# Nanobody mutations against a Sporosarcina DUF2508 protein

The target was the DUF2508 domain-containing protein from Sporosarcina: MIKEAVSRKSKLKRIFDDRLRSLMTATRDEWEQAKVIENHLDDYDQEVFIRRKITESKHFYLYKEAKARNLGRD

The starting nanobody, numbered sequentially along its chain, was: EVQLVESGGGLVQPGGSLRLSCVGSGRTFNELSVGWYRQAPGQEPEFLARILPDGRARYADSVKGRFTISRDLAKSTVYLQMDYLKPEDTAVYYCNAFNKATMTVAWGQGTQVTVSS

In silico complex, binder last:
């Protein structure tokens, strides 16, 4: 019982951490793309500005979550 | 979709100069905003310069005064003239092009620039 419960908990942690890593990579790529588009514009564009801010906030939120979980320690 | 090919990279001594070229294919090239970026290993891409369809240029503060972006519309080519090169300029240099009508970006495959004594 106790051995199996610990093994199941460890497997769930790995699955969750792997999904977090995948999401961090995708969110970072979206943020970088939004910055590139913004650099190509001469004038303020509200939709482009808002998208860059949203992708930036998602990236840093996930970075903080990964640090709190010690992602990449193993 | 537009295809971009960079060229002109190589090995140069500190204080030297290089001119990079970004050749575009497709009839809409002169309607695109074209930019230059560089990436050193383990770092995020760094914006250097871009030129708008109307010819106006913008530069990152880190390269202003040393790098010049220009274009030759007849040849569908955008240039990056790099002067007073430093070892810190060592990176892979990429051009990209932004199509405002589709909100899409196309990238070249990059050209290596190495500044070493």

All structures and binding effects described here were computed, and none was measured.

## Round 1: V34F/N96K

V34F/N96K came out far behind the starting design in the prediction. In the binder, Val34 of CDR1 had only grazed target His40, while Asn96 of CDR3 had hydrogen-bonded to it. The variant could not be placed reliably, so crowding by the larger side chains was only a possible explanation.

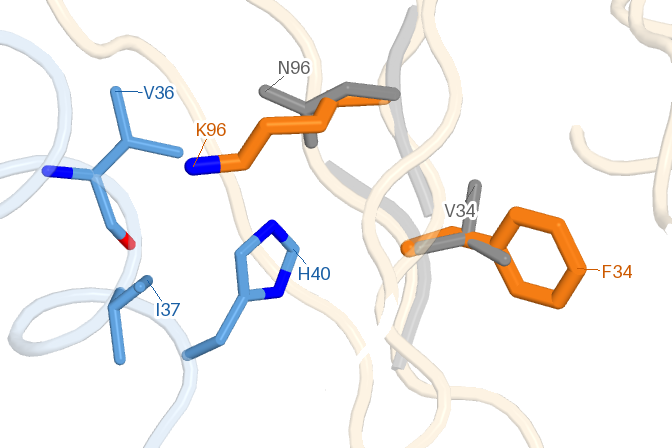
V34F/N96K overlaid on the earlier pose near target Val36, Ile37 and His40, with old side chains gray, new ones orange and target residues blue. Dashes in these pictures mark polar contacts in a single prediction; only those that persist from model to model count as bonds in the text.

## Round 2: G35M/F98W

G35M/F98W was expected to reduce affinity. Binder Gly35 had lain at the margin of target His40, and binder Phe98 had rested against Ile37 and His40. Both mutations added bulk near that histidine, which may have left too little room, although the modelled pose was too uncertain to tell.

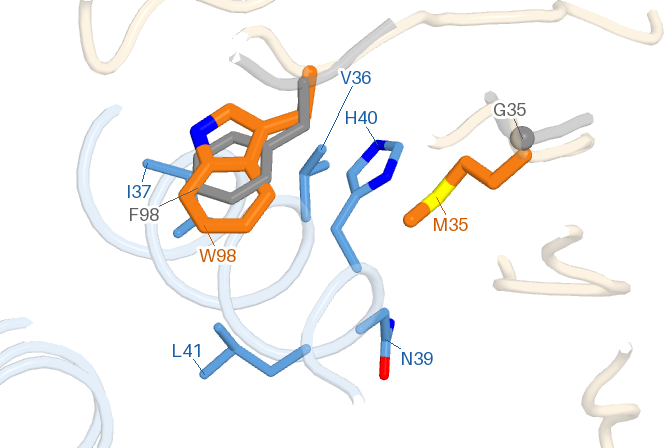
G35M/F98W beside target Val36, Ile37, Asn39, His40 and Leu41.

## Round 3: S33T/R58I

S33T/R58I was computed to be strongly unfavorable. Binder Ser33 had hydrogen-bonded to target His40, and Arg58 in CDR2 to the backbone of target Asn39. Threonine retains a hydroxyl, whereas an isoleucine side chain cannot donate a hydrogen bond. Without a dependable pose, their effects could not be separated.

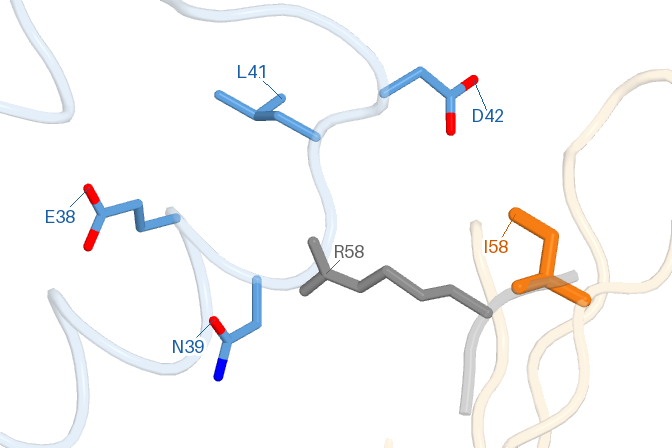
R58I beside target Glu38, Asn39, Leu41 and Asp42.

## Round 4: R50Y/F98W

R50Y/F98W fell far behind in the prediction, and the starting sequence remained the working design. Binder Arg50 had bonded to the target's Asn39 backbone and, like Phe98, leaned against its His40. Two large, rigid rings may have fitted poorly there, but no trustworthy complex emerged to show it.

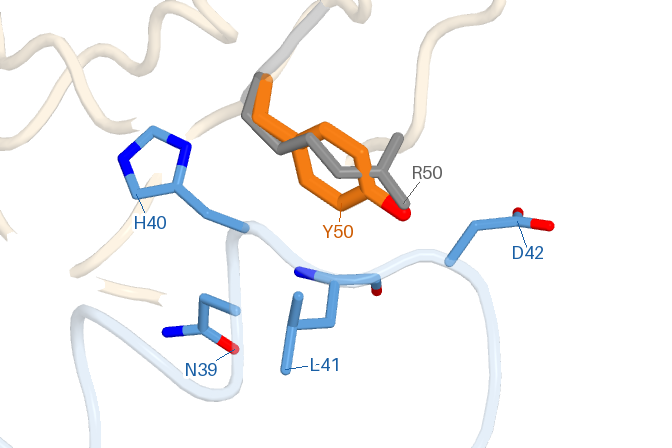
R50Y overlaid on the earlier pose near target Asn39, His40, Leu41 and Asp42.

## Round 5: R50V/L52Q

R50V/L52Q was expected to enhance affinity and became the working design. In CDR2, Val50 gave up the arginine's bond to target Asn39 but still touched His40. Gln52 preserved the leucine's contact with target Asp42 and added hydrogen bonds to that residue and the His40 backbone, suggesting that an amide suited this polar spot. Salt bridges also appeared from binder Glu44 to target Arg28 and from binder Arg58 to target Asp42.

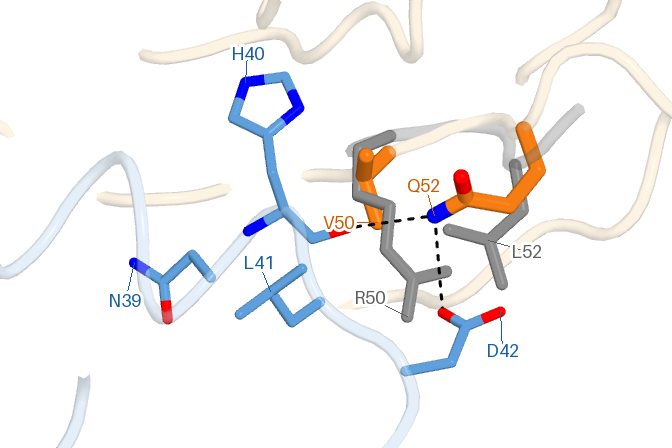
R50V/L52Q beside target Asn39, His40, Leu41 and Asp42.

## Round 6: V34I/N99S

V34I/N99S left predicted affinity essentially unchanged and was not retained. Binder Ile34 skirted target His40 as valine had, and neither asparagine nor serine at CDR3 position 99 made a lasting contact. Both positions seemed peripheral enough to tolerate modest changes.

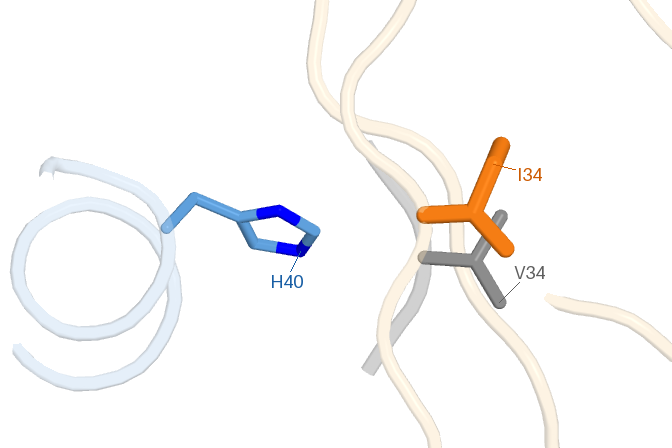
V34I beside target His40.

## Round 7: S33Q/V50T

S33Q/V50T was expected to reduce affinity sharply. Binder Gln33 touched target His40 without the serine's hydrogen bond, while Thr50 formed a new one to it. Binder Met103 settled against target Ile37, but the Glu44 salt bridge and the Gln52 bond to target Asp42 disappeared. Bonding to the histidine from another position apparently did not compensate.

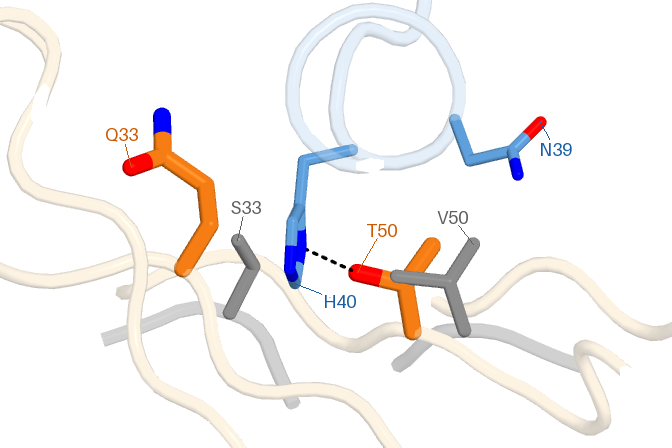
S33Q/V50T beside target Asn39 and His40.

## Round 8: N96D/M103D

The CDR3 pair N96D/M103D was computed to be highly unfavorable. Binder Asp96 kept the hydrogen bond to target His40. Asp103 brushed target Gln33 and Ile37, where methionine had brushed Ile37 and Val48, and binder Lys100 lost contact with target Leu41. Carboxylates are costly to strip of water, and this partly hydrophobic surface may have offered little in return.

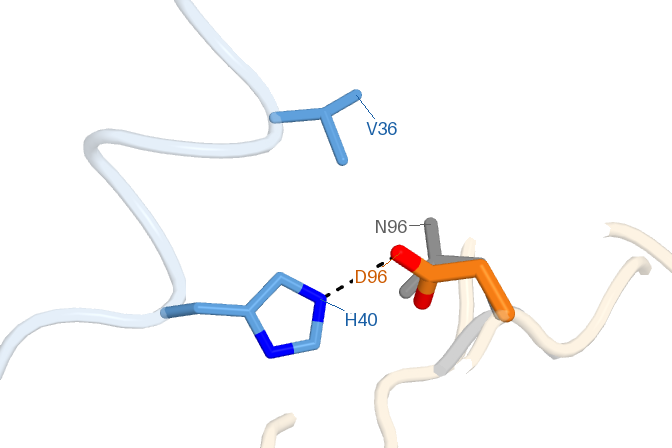
N96D beside target Val36 and His40.

## Round 9: F98P/M103W

F98P/M103W came out ahead in the prediction and was carried forward. Binder Pro98 still met target Ile37 and His40, though no longer Leu41. Trp103 replaced the methionine's glancing contacts with packing across target Ile37, Glu47, Val48 and Arg51, a helical surface plausibly suited to a broad ring.

Binder Lys100 gained a salt bridge to target Glu47 and contact with Val48, and binder Val105 formed a backbone hydrogen bond to target Gln33. These gains apparently outweighed the loss of the binder's Glu44 salt bridge, its Phe47 contact with target Asn39 and its Gln52 bond to target Asp42.

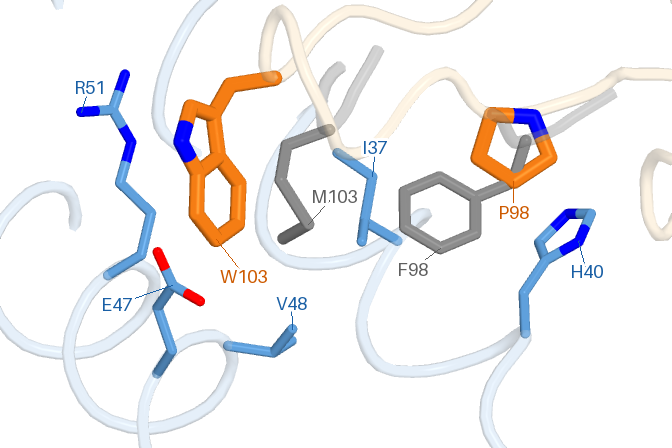
F98P/M103W, with the old binder overlaid on the new pose, near target Ile37, His40, Glu47, Val48 and Arg51.

## Round 10: R58G/P98N

R58G/P98N trailed the working design by a wide margin in the prediction. Binder Arg58 had bonded to the backbone of target Asn39 and Leu41 and paired with Asp42, none of which glycine could reproduce. Asn98 replaced a ring lying against target Ile37 and His40 with a polar group. Either change could have mattered, and the pose was unresolved.

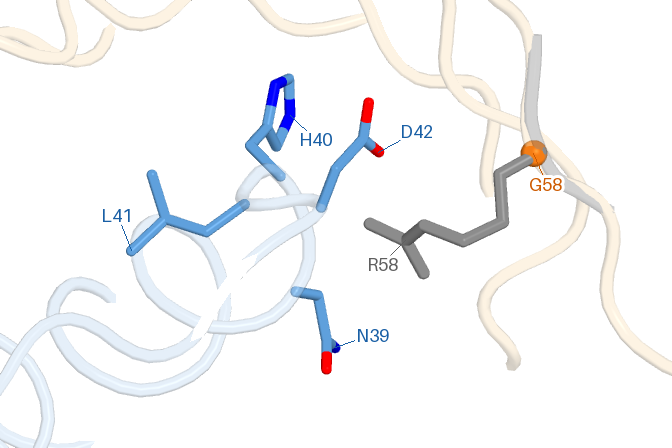
R58G overlaid on the earlier pose near target Asn39, His40, Leu41 and Asp42.

## Round 11: S33N/R58M

A large reduction in affinity was expected from S33N/R58M. Binder Asn33 bonded to the backbone of target His40, while Met58 lay against target Leu41 and Asp42 without the arginine's hydrogen bonds or salt bridge. Binder Gln52 traded its His40 backbone bond and Asp42 packing for a hydrogen bond to Asp42. Nonpolar contact seemed a poor substitute for charge along this loop.

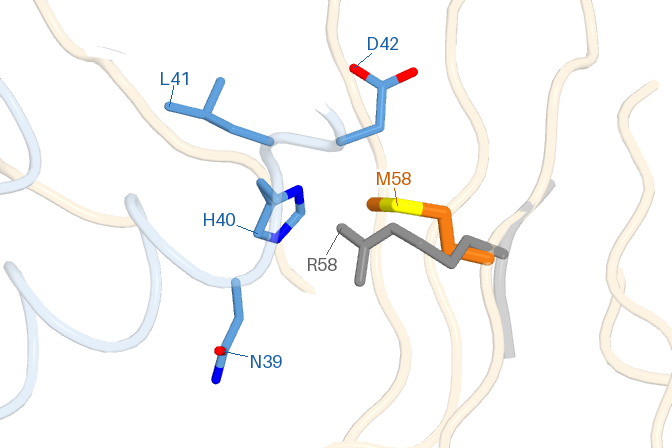
R58M beside target Asn39, His40, Leu41 and Asp42.

## Round 12: V34M/W103M

V34M/W103M came out behind in the prediction. Binder Met34 remained at the edge of target His40. Met103 reached target Ile37 and Arg51 but not Glu47 or Val48, and binder Lys100 lost its salt bridge to Glu47. These losses pointed to the missing tryptophan, although it was not changed alone.

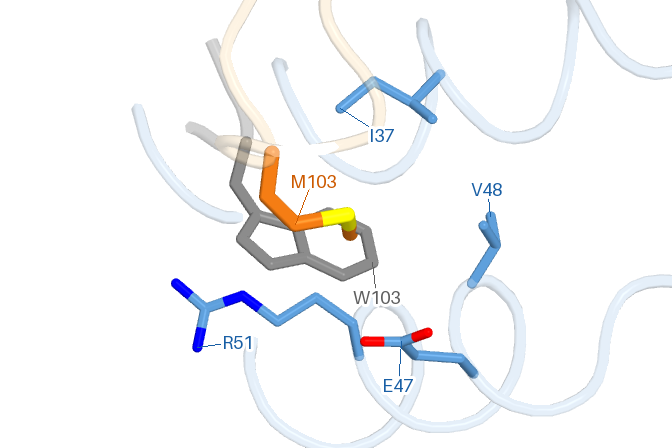
W103M beside target Ile37, Glu47, Val48 and Arg51.

## Round 13: Q52D/P98Q

Q52D/P98Q was computed to be very unfavorable. Binder Gln52 had bonded to the target's His40 backbone and rested on Asp42, where an aspartate could face repulsion. Gln98 removed the proline ring from target Ile37 and His40. No reliable pose was available to check either explanation.

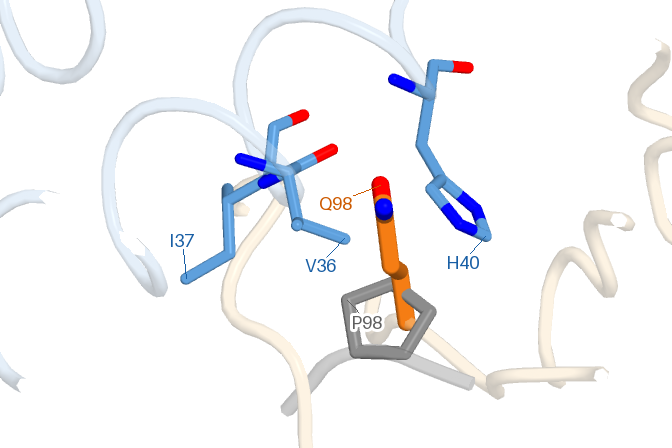
P98Q overlaid on the earlier pose near target Val36, Ile37 and His40.

## Round 14: R56K/W103L

R56K/W103L was expected to reduce affinity. In CDR2, Lys56 kept the positive charge but only grazed target Asp42, with which arginine had formed a salt bridge. Binder Leu103 covered just Ile37 of the target. Binder Phe47 regained target Asn39, but Lys100 again lost target Glu47. Matching charge or hydrophobicity seemed insufficient without matching reach.

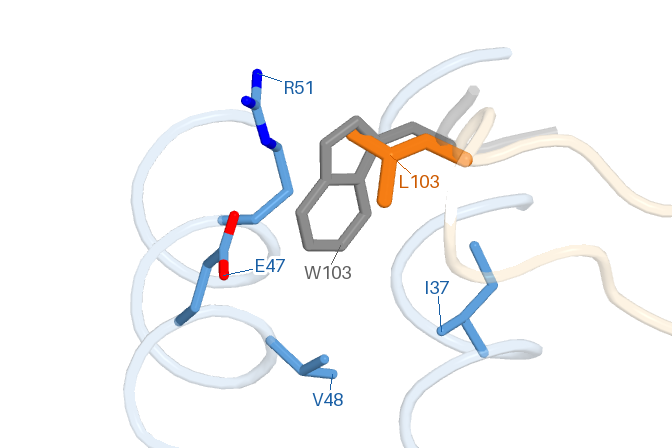
W103L beside target Ile37, Glu47, Val48 and Arg51.

## Round 15: Q52F/W103M

Q52F/W103M finished well behind in the prediction, by a large margin. Binder Phe52 lay on target Leu41 and Asp42 without bonding to the His40 backbone, and Met103 touched target Ile37, Val48 and Arg51. Although binder Phe47 recovered target Asn39, binder Pro98 left Ile37, and the salt bridges from Arg58 to target Asp42 and Lys100 to target Glu47 vanished. Both CDR2 and CDR3 thus appeared to lose polar anchors.

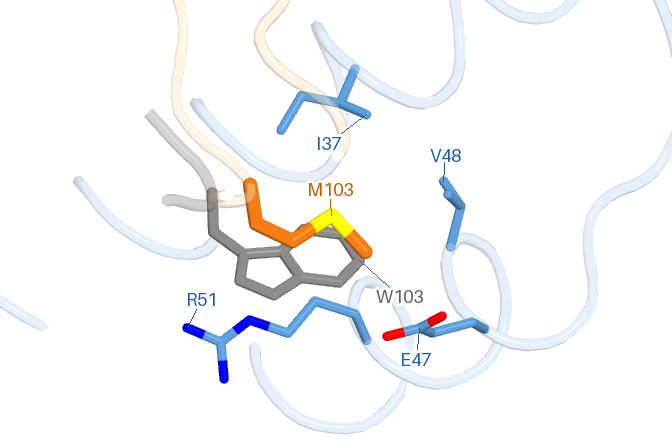
W103M beside target Ile37, Glu47, Val48 and Arg51.

## Round 16: S33G/V105R

S33G/V105R was computed to be markedly unfavorable, with a large drop. Glycine removed the binder hydroxyl that had bonded to target His40. In CDR3, Val105 had nestled against target Gln33, Val36 and Ile37, a largely nonpolar site that might not accommodate a long, charged arginine. The variant's placement remained uncertain.

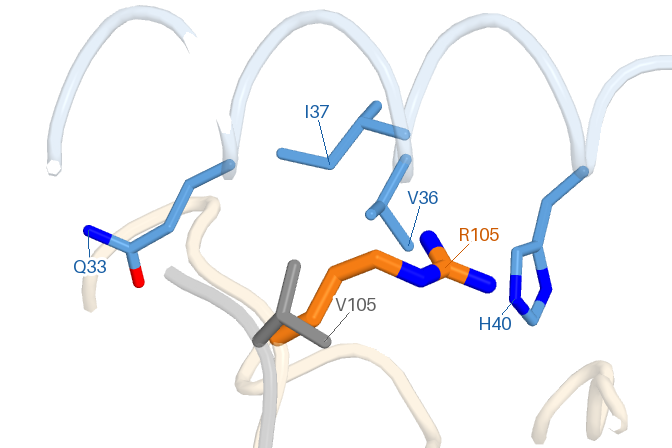
V105R overlaid on the earlier pose near target Gln33, Val36, Ile37 and His40.

## Round 17: V34I/K100R

V34I/K100R was expected to enhance affinity and was kept. Binder Ile34 stayed marginal to target His40, and Arg100, like lysine, paired with target Asp45 and Glu47 and lay against Val48. Binder Thr104 gained contact with target Gln33, while Pro98 lost Ile37. The contacts did not clearly explain the gain. Arginine's broader charged group may have helped, since V34I had appeared in a neutral pair earlier, but neither mutation was isolated.

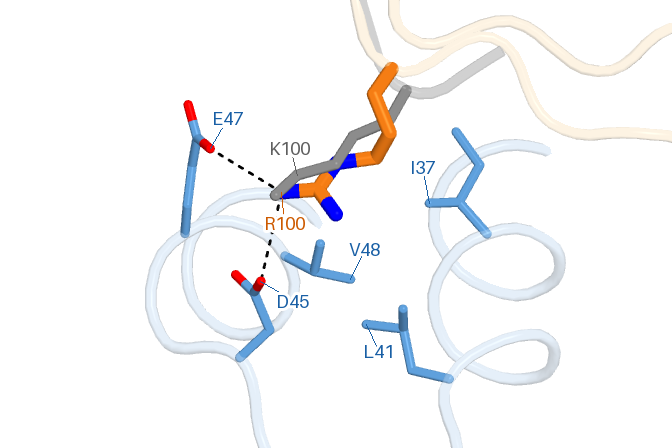
K100R beside target Ile37, Leu41, Asp45, Glu47 and Val48.

## The resulting design

The best design carried V34I/R50V/L52Q/F98P/K100R/M103W and came out far ahead of the start in the prediction, with a confidently modelled interface.

Its sequence was: EVQLVESGGGLVQPGGSLRLSCVGSGRTFNELSIGWYRQAPGQEPEFLAVIQPDGRARYADSVKGRFTISRDLAKSTVYLQMDYLKPEDTAVYYCNAPNRATWTVAWGQGTQVTVSS

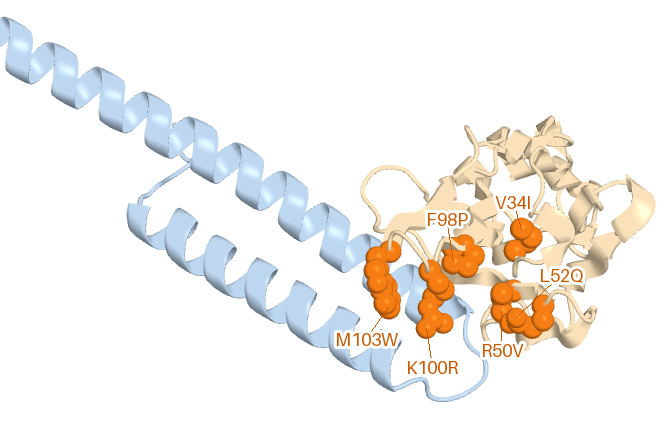
The whole complex, with the target pale blue, the binder pale orange and side chains that differ from the start shown as orange spheres.

## What the target wanted from a binder

Around target His40, the predictions favored compact binder residues: Ser33 and Asn96 for hydrogen bonds, and Val50 and Pro98 for packing. Along the target's Asn39 to Asp42 stretch, they favored neutral, polar Gln52, with Arg56 and Arg58 pairing with Asp42 and Arg58 also bonding to the backbone.

In CDR3, the favored features were a positive residue at 100, arginine in the best design, facing target Asp45 and Glu47, and a broad tryptophan at 103 spanning target Ile37, Glu47, Val48 and Arg51. Binder Val105 and the framework's Tyr37 and Trp107 covered target Val36, with Tyr37 also bonding to target Asn39.

The predictions disfavored variants that replaced binder Ser33 or Arg58, crowded target His40, introduced aspartate at binder positions 52, 96 or 103, shrank Trp103 or put arginine at 105. Because every round changed two residues, these preferences for individual positions remained inferences.